# Fitting a helical minibinder to a methyltransferase surface

This site on a type 11 methyltransferase from Acidobacteriota poses a problem of mixed chemistry. Aromatic and aliphatic patches lie among acids, bases and polar loops, so a binder has to cover nonpolar surface without stranding groups that need water or a partner. The starting minibinder has 66 residues and three helices. All structures and outcomes here are computed, and none has been tested experimentally.

Target sequence: MWVSVPQLHAPFARYFRRRRFRWLAQIFSIGPQTTILDLGGYEYYWSYLDQRPRVTIVNLDLGGSHTSNFCWLAADARKLPFLDRSFDVVFANSIIEHVGDQESRYRFAREVERVGRSYYIQTPNYWFPFEPHLLTPFIHFFPTRLKKILLRNFTVWGLLVRPTRQGCEEFVRDVRLLNAKELQELFPKARIHRERFLGFTKSLIAVSREQGQEPGM

Starting binder, the first incumbent: MPRPLTPPERAFARYKARFDRALERGAPFAIAFHLLARQSRIARDDERLRRRARRLSYRLAQHFFN

This is the structural model for those sequences.
């Protein structure tokens, strides 16, 4: 078996992901009986948790299958094929910024709240100075019309990939970073946790815990 | 009944498989990004493949930065 493990990752990504999963396990008292819906995730990231919860992964890149503690399903996160309160925790890492326009964000948020007793929704912070999709600082602060023009020739991603004009327009339409106010408006009951890096807020995490989900209670 | 893949779809699938394996095996960002760039070029003229390539860009950002 070849080593395909997080510790061969860049230390930067591994550090934040390990911290994030440790915190996740603590705030929701994750155990083997905990049911988690992971929107847009991948099975191997759950190796950071020794608790081995029951995870259902919804991802458009993967077909439906069942393996060990994991179940895979292709579905639209804005209209999930699950009953109300079917999961102890709904988890999403870097998904809500890609679901579309404001209406799509509302539908996503309402489905998260509908199917989960609790939730943990992470998204990169609009105010962080680096835009990781375009590999370019500050570009995301430009108005949408200007971003469409600049993307091909003034971003690292655009210089290397050489997208068509249509490709640029599609990319800018699909990726909309959120600030803390916007995330709070989508999740009124949540506490917005700020993930810090070098004095900047790198990520935002909307967390809501259902009362009565105390450890050992 | 699955239909046969077109040549661009087959090429896209090969590079996607390499991209997925690269991320699972802890490959450096530069390798993963190279594979992504090749997929984006293969997808240039097909809106459905362009959408799939954009999701790989989201995957890359998720994996390395988010």

## Round 1: F33I

F33I probably leaves the binder holding the target more tightly, according to the prediction. In helix 2, Phe33 lies against target Leu135, Trp157, Leu160 and Val161, while isoleucine keeps only Leu160 and Val161. A compact, branched side chain may fit this aliphatic patch better despite its shorter reach. F33I is carried forward.

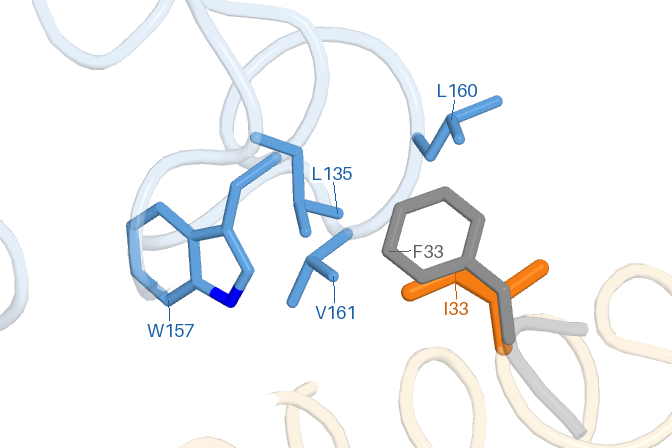
F33I beside target Leu135, Trp157, Leu160 and Val161, with the old side chain gray, the new one orange and target residues blue. In every panel, a dashed line is a polar contact in that particular model; the text follows the consensus of the predictions, so the two can differ.

## Round 2: A61G

Variant A61G, modelled against the target, shows essentially no change in affinity. Ala61 in helix 3 rests on target His133, whereas glycine only grazes target Pro132 and Leu135. The methyl group appears dispensable, but the incumbent stays.

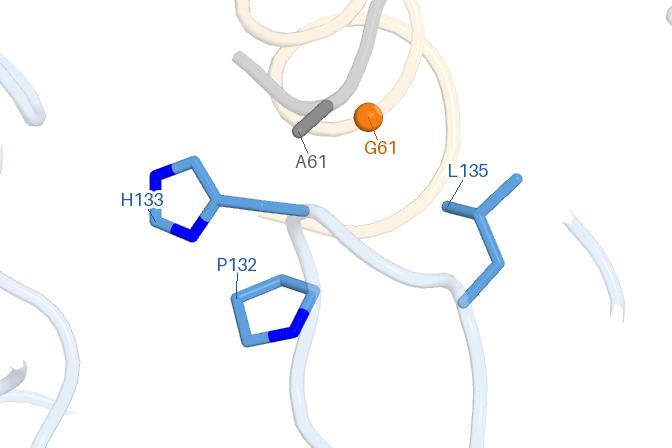
A61G with target Pro132, His133 and Leu135.

## Round 3: E47L

Note: E47L is expected to leave the complex about as stable. Leucine removes a helix 3 negative charge close to target Glu170 and scarcely reaches that residue, suggesting that the repulsion costs little. Binder Glu47 remains.

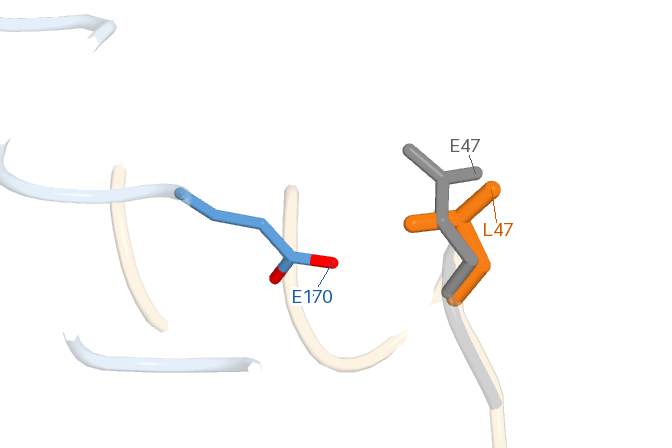
E47L with target Glu170.

## Round 4: S40D

S40D is predicted to render the binder neither more nor less potent. Ser40 in helix 2 brushes target Val161 and Pro163, and aspartate settles against Val161. Placing a charge beside nonpolar surface may offset the closer contact. The mutation is dropped.

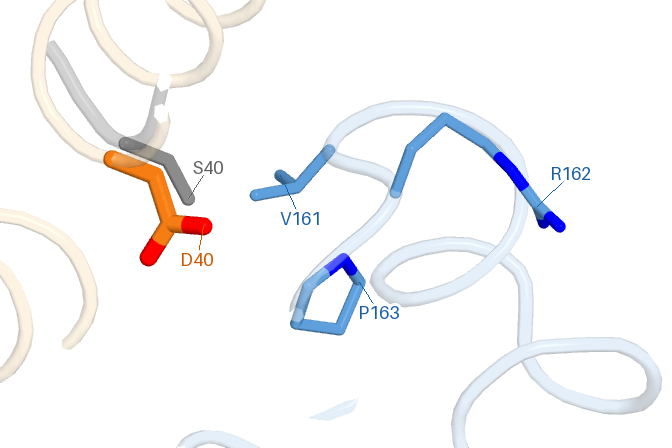
S40D with target Val161, Arg162 and Pro163.

## Round 5: E47F

For predicted binding, E47F is neutral. The ring lies against target Glu170, replacing a like-charge encounter with packing. As with leucine, removing the acid brings no evident benefit, and the incumbent stands.

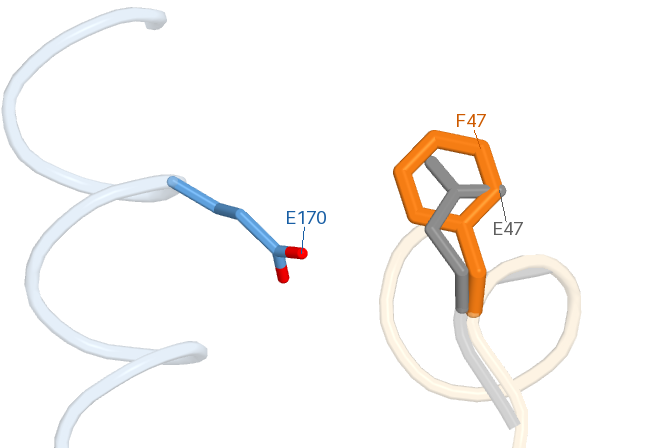
E47F with target Glu170.

## Round 6: S40T, R51A and N66I

Together, S40T, R51A and N66I probably tighten binding in the modelled complex. Thr40 sits against target Val161 and Pro163, which serine only skims. Binder position 51 has no lasting target contact before or after.

At the binder's C-terminus, Ile66 gives up asparagine's hydrogen bond to target Ser94 but still covers Ser94, Pro124 and Pro132, and adds His133. Its backbone keeps a hydrogen bond to target Arg20 and exchanges Asn93 for Lys202. Better nonpolar packing at binder positions 40 and 66 is a plausible cause, though no mutation is isolated. All three join F33I in the incumbent.

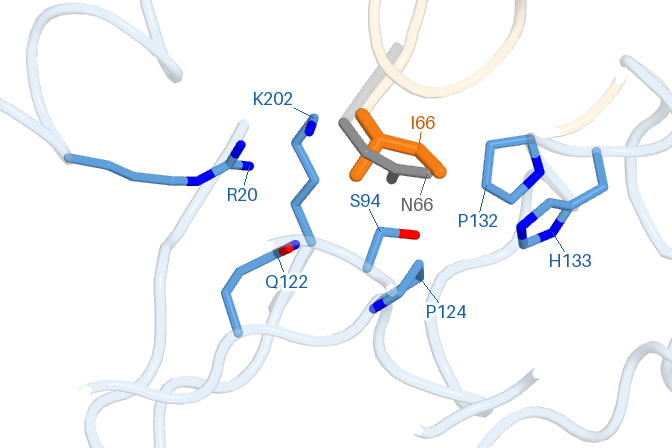
N66I with target Arg20, Ser94, Pro124, Pro132, His133 and Lys202.

## Round 7: S57Y

Variant S57Y shows a loss in computed affinity. Ser57 in helix 3 hydrogen-bonds to target Trp157. Tyrosine instead bonds to the target's His133 backbone and presses on His133, Trp157 and Phe171, while binder Leu36 and Ala37 lose target Val161. The bulky ring may be prying helix 2 away. Serine stays.

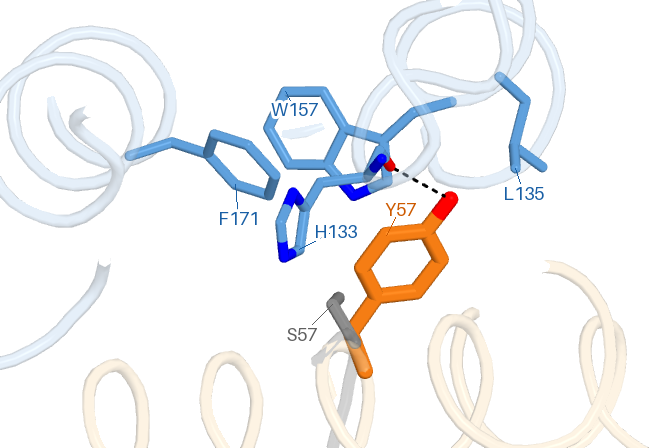
S57Y with target His133, Leu135, Trp157 and Phe171.

## Round 8: R44H, F64L and F65E

Note: R44H, F64L and F65E are expected to weaken the complex. His44 retains contact with target Thr164, and Leu64 with target His9, adding a backbone hydrogen bond there. Glu65 forms a salt bridge with target Lys202 but forfeits the ring's packing against Phe130 and Leu135. Neighboring binder Ile66 also loses much of its packing. The ion pair may not repay the lost nonpolar contact, although the mutations cannot be judged separately. None is kept.

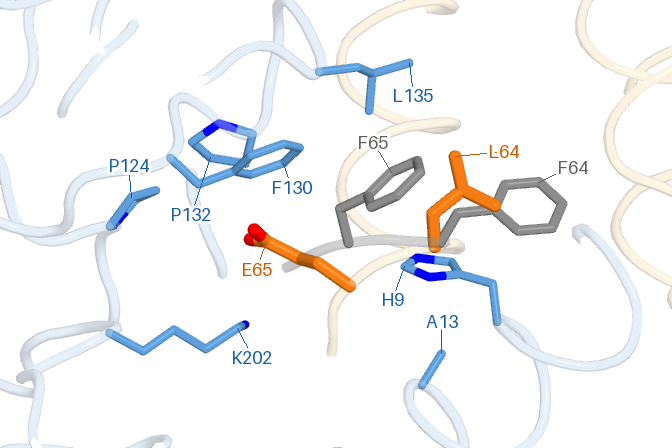
F65E and F64L with target His9, Phe130, Leu135 and Lys202.

## Round 9: A27V, I33Q and I66V

A27V, I33Q and I66V render the binder less potent in the prediction. Val27, in a binder loop, just reaches target His9. Gln33 holds target Leu160 but loses Val161, and the shorter Val66 loses target His133. Either loss of packing could contribute. The incumbent is unchanged.

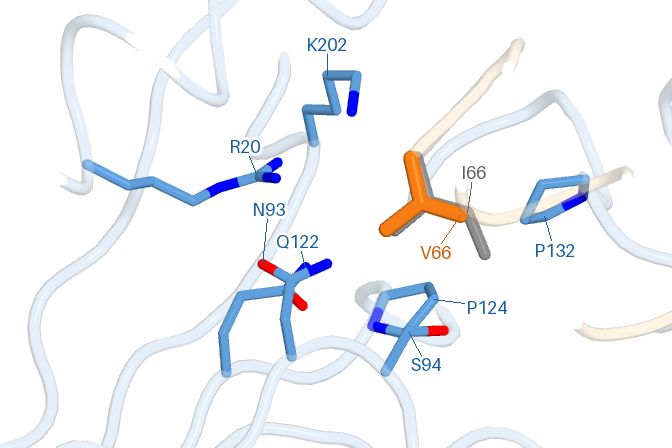
I66V with target Arg20, Ser94, Pro124, Pro132 and Lys202.

## Round 10: A27F

For modelled binding, A27F is neutral. Neither alanine nor phenylalanine engages the target consistently from this loop, which likely explains the indifference. Alanine is retained.

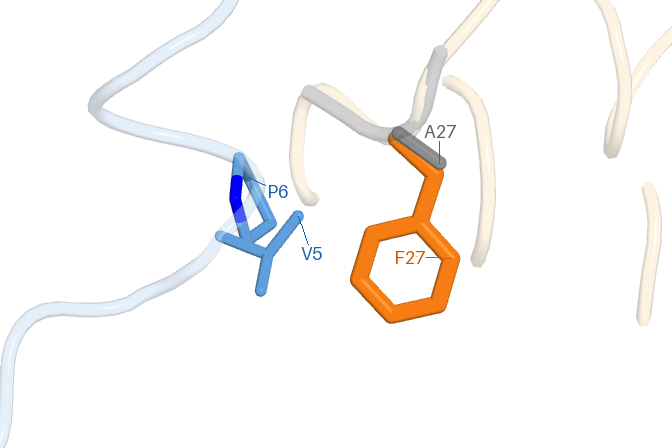
A27F with target Val5 and Pro6.

## Round 11: L23Q, A37S and R54L

L23Q, A37S and R54L are predicted to leave the binder far less tightly bound. Position 23 in helix 1 grazes target Tyr44 either way, and Ser37 loses alanine's contact with target Val161. In helix 3, Arg54 forms salt bridges with target Glu170 and Asp174. Leucine cannot, and lies against target Trp157 and Gly167 as the binder shifts position. Losing this charge pairing is a plausible contributor, though untested alone. The set is discarded.

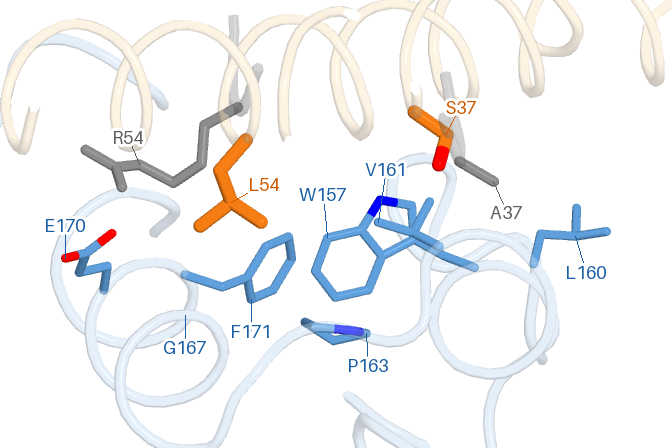
R54L and A37S with target Trp157, Val161, Gly167, Glu170 and Phe171.

## Round 12: A37R

Variant A37R shows no appreciable change in computed affinity. Arginine preserves the contact with target Val161, presumably through its aliphatic stem, and also meets target Arg162. Added packing and like-charge repulsion may cancel. The incumbent keeps Ala37.

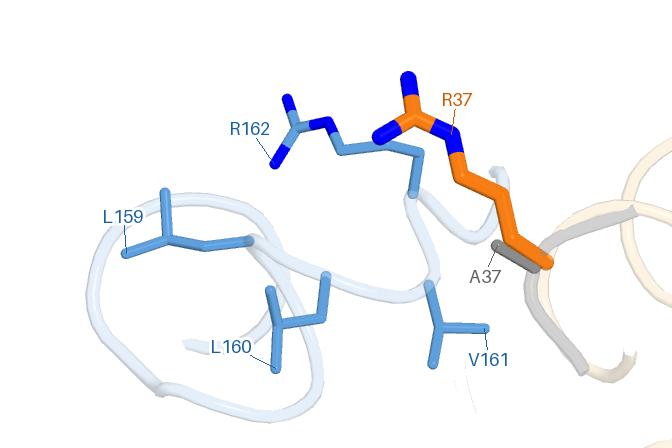
A37R with target Leu159, Leu160, Val161 and Arg162.

## Round 13: Y58E, F64L and I66T

Note: Y58E, F64L and I66T are expected to weaken the complex greatly. Tyr58 in helix 3 spans target His98, His133, Phe171, Asp174 and Val175, hydrogen-bonding to Asp174. Glutamate keeps the histidines and bonds to target Ser94, but abandons the rest and approaches the target's acidic Glu97. Leu64 loses target His9, and Thr66 retains packing only with target Pro132. Reduced burial and charge repulsion probably combine. None is carried forward.

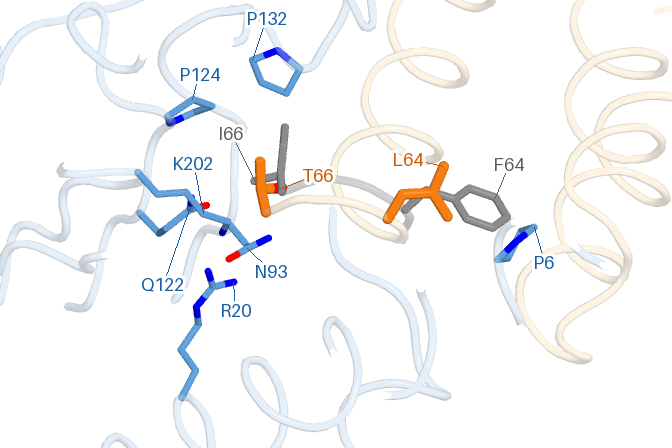
I66T and F64L with target Pro6, Arg20, Pro124, Pro132 and Lys202.

## Round 14: K16R, G26A and L36F

K16R, G26A and L36F render the binder far less potent, as modelled. Arg16 in helix 1 turns a contact with target Asp61 into a salt bridge, loop residue Ala26 brushes target Arg14, and Phe36 meets target Val161 as leucine does. Yet the binder shifts, and its Phe29, Ile33 and Ala37 lose contacts at target Leu160 or Val161. The local contacts do not reveal which mutation causes the move. The incumbent stands.

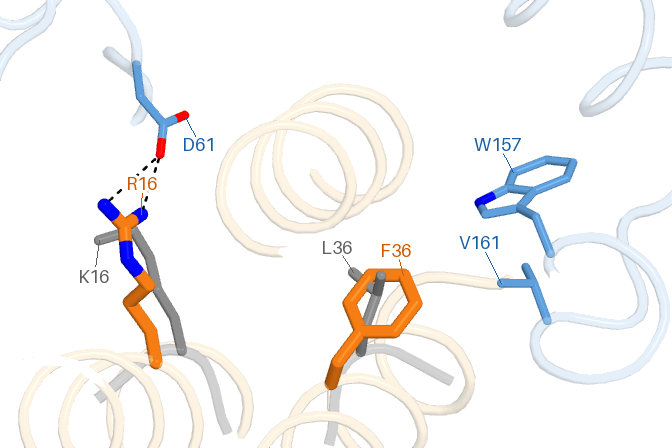
L36F and K16R with target Asp61, Trp157 and Val161.

## Round 15: I33F, Y58Q and H63I

For predicted binding, the combination of I33F, Y58Q and H63I is detrimental. Phe33 trades target Val161 for Leu135, reversing the first round's mutation. Gln58 shrinks tyrosine's broad footprint to target His98. Ile63 touches target Pro6 but loses histidine's hydrogen bond to target Tyr45 and the backbone bond to Arg17. Each change could contribute, and none is kept.

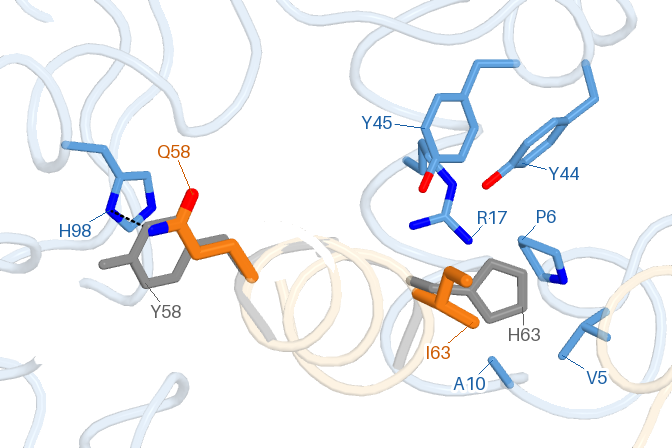
Y58Q and H63I with target Pro6, Arg17, Tyr45 and His98.

## The resulting design

The best design is the round 6 incumbent, carrying F33I, S40T, R51A and N66I. It is predicted to bind far better than the start, with a confidently modelled interface.

Final sequence: MPRPLTPPERAFARYKARFDRALERGAPFAIAIHLLARQTRIARDDERLRARARRLSYRLAQHFFI

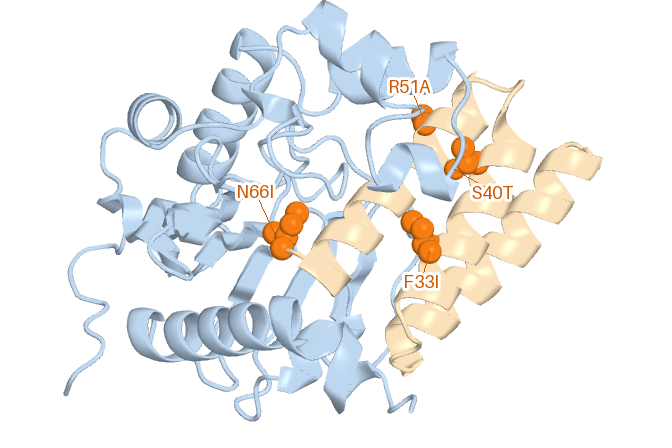
The final complex, with the target pale blue, the binder pale orange and side chains that differ from the start as orange spheres.

## What this target wants

On binder helix 2, the predictions favor modest, largely nonpolar side chains over target Leu160, Val161 and Pro163: Ile33, Leu36, Ala37 and Thr40. Only Ile33 has its benefit isolated.

Along helix 3, they favor a cationic Arg54 facing target Glu170 and Asp174, a small Ser57, an aromatic Tyr58 and a hydrogen-bonding His63. Hydrophobic Phe65 and Ile66 finish the chain against the target's loops. Apart from Ser57, these preferences are inferred from grouped mutations.

The predictions disfavor a large ring at binder position 57, and combinations that remove the charge at 54 or put polar side chains in place of the packing at 33, 58, 65 or 66. The single substitutions tried at binder positions 27, 37, 47 and 61 make little difference. A new salt bridge or extra packing appears to be a poor trade when existing nonpolar contacts come apart.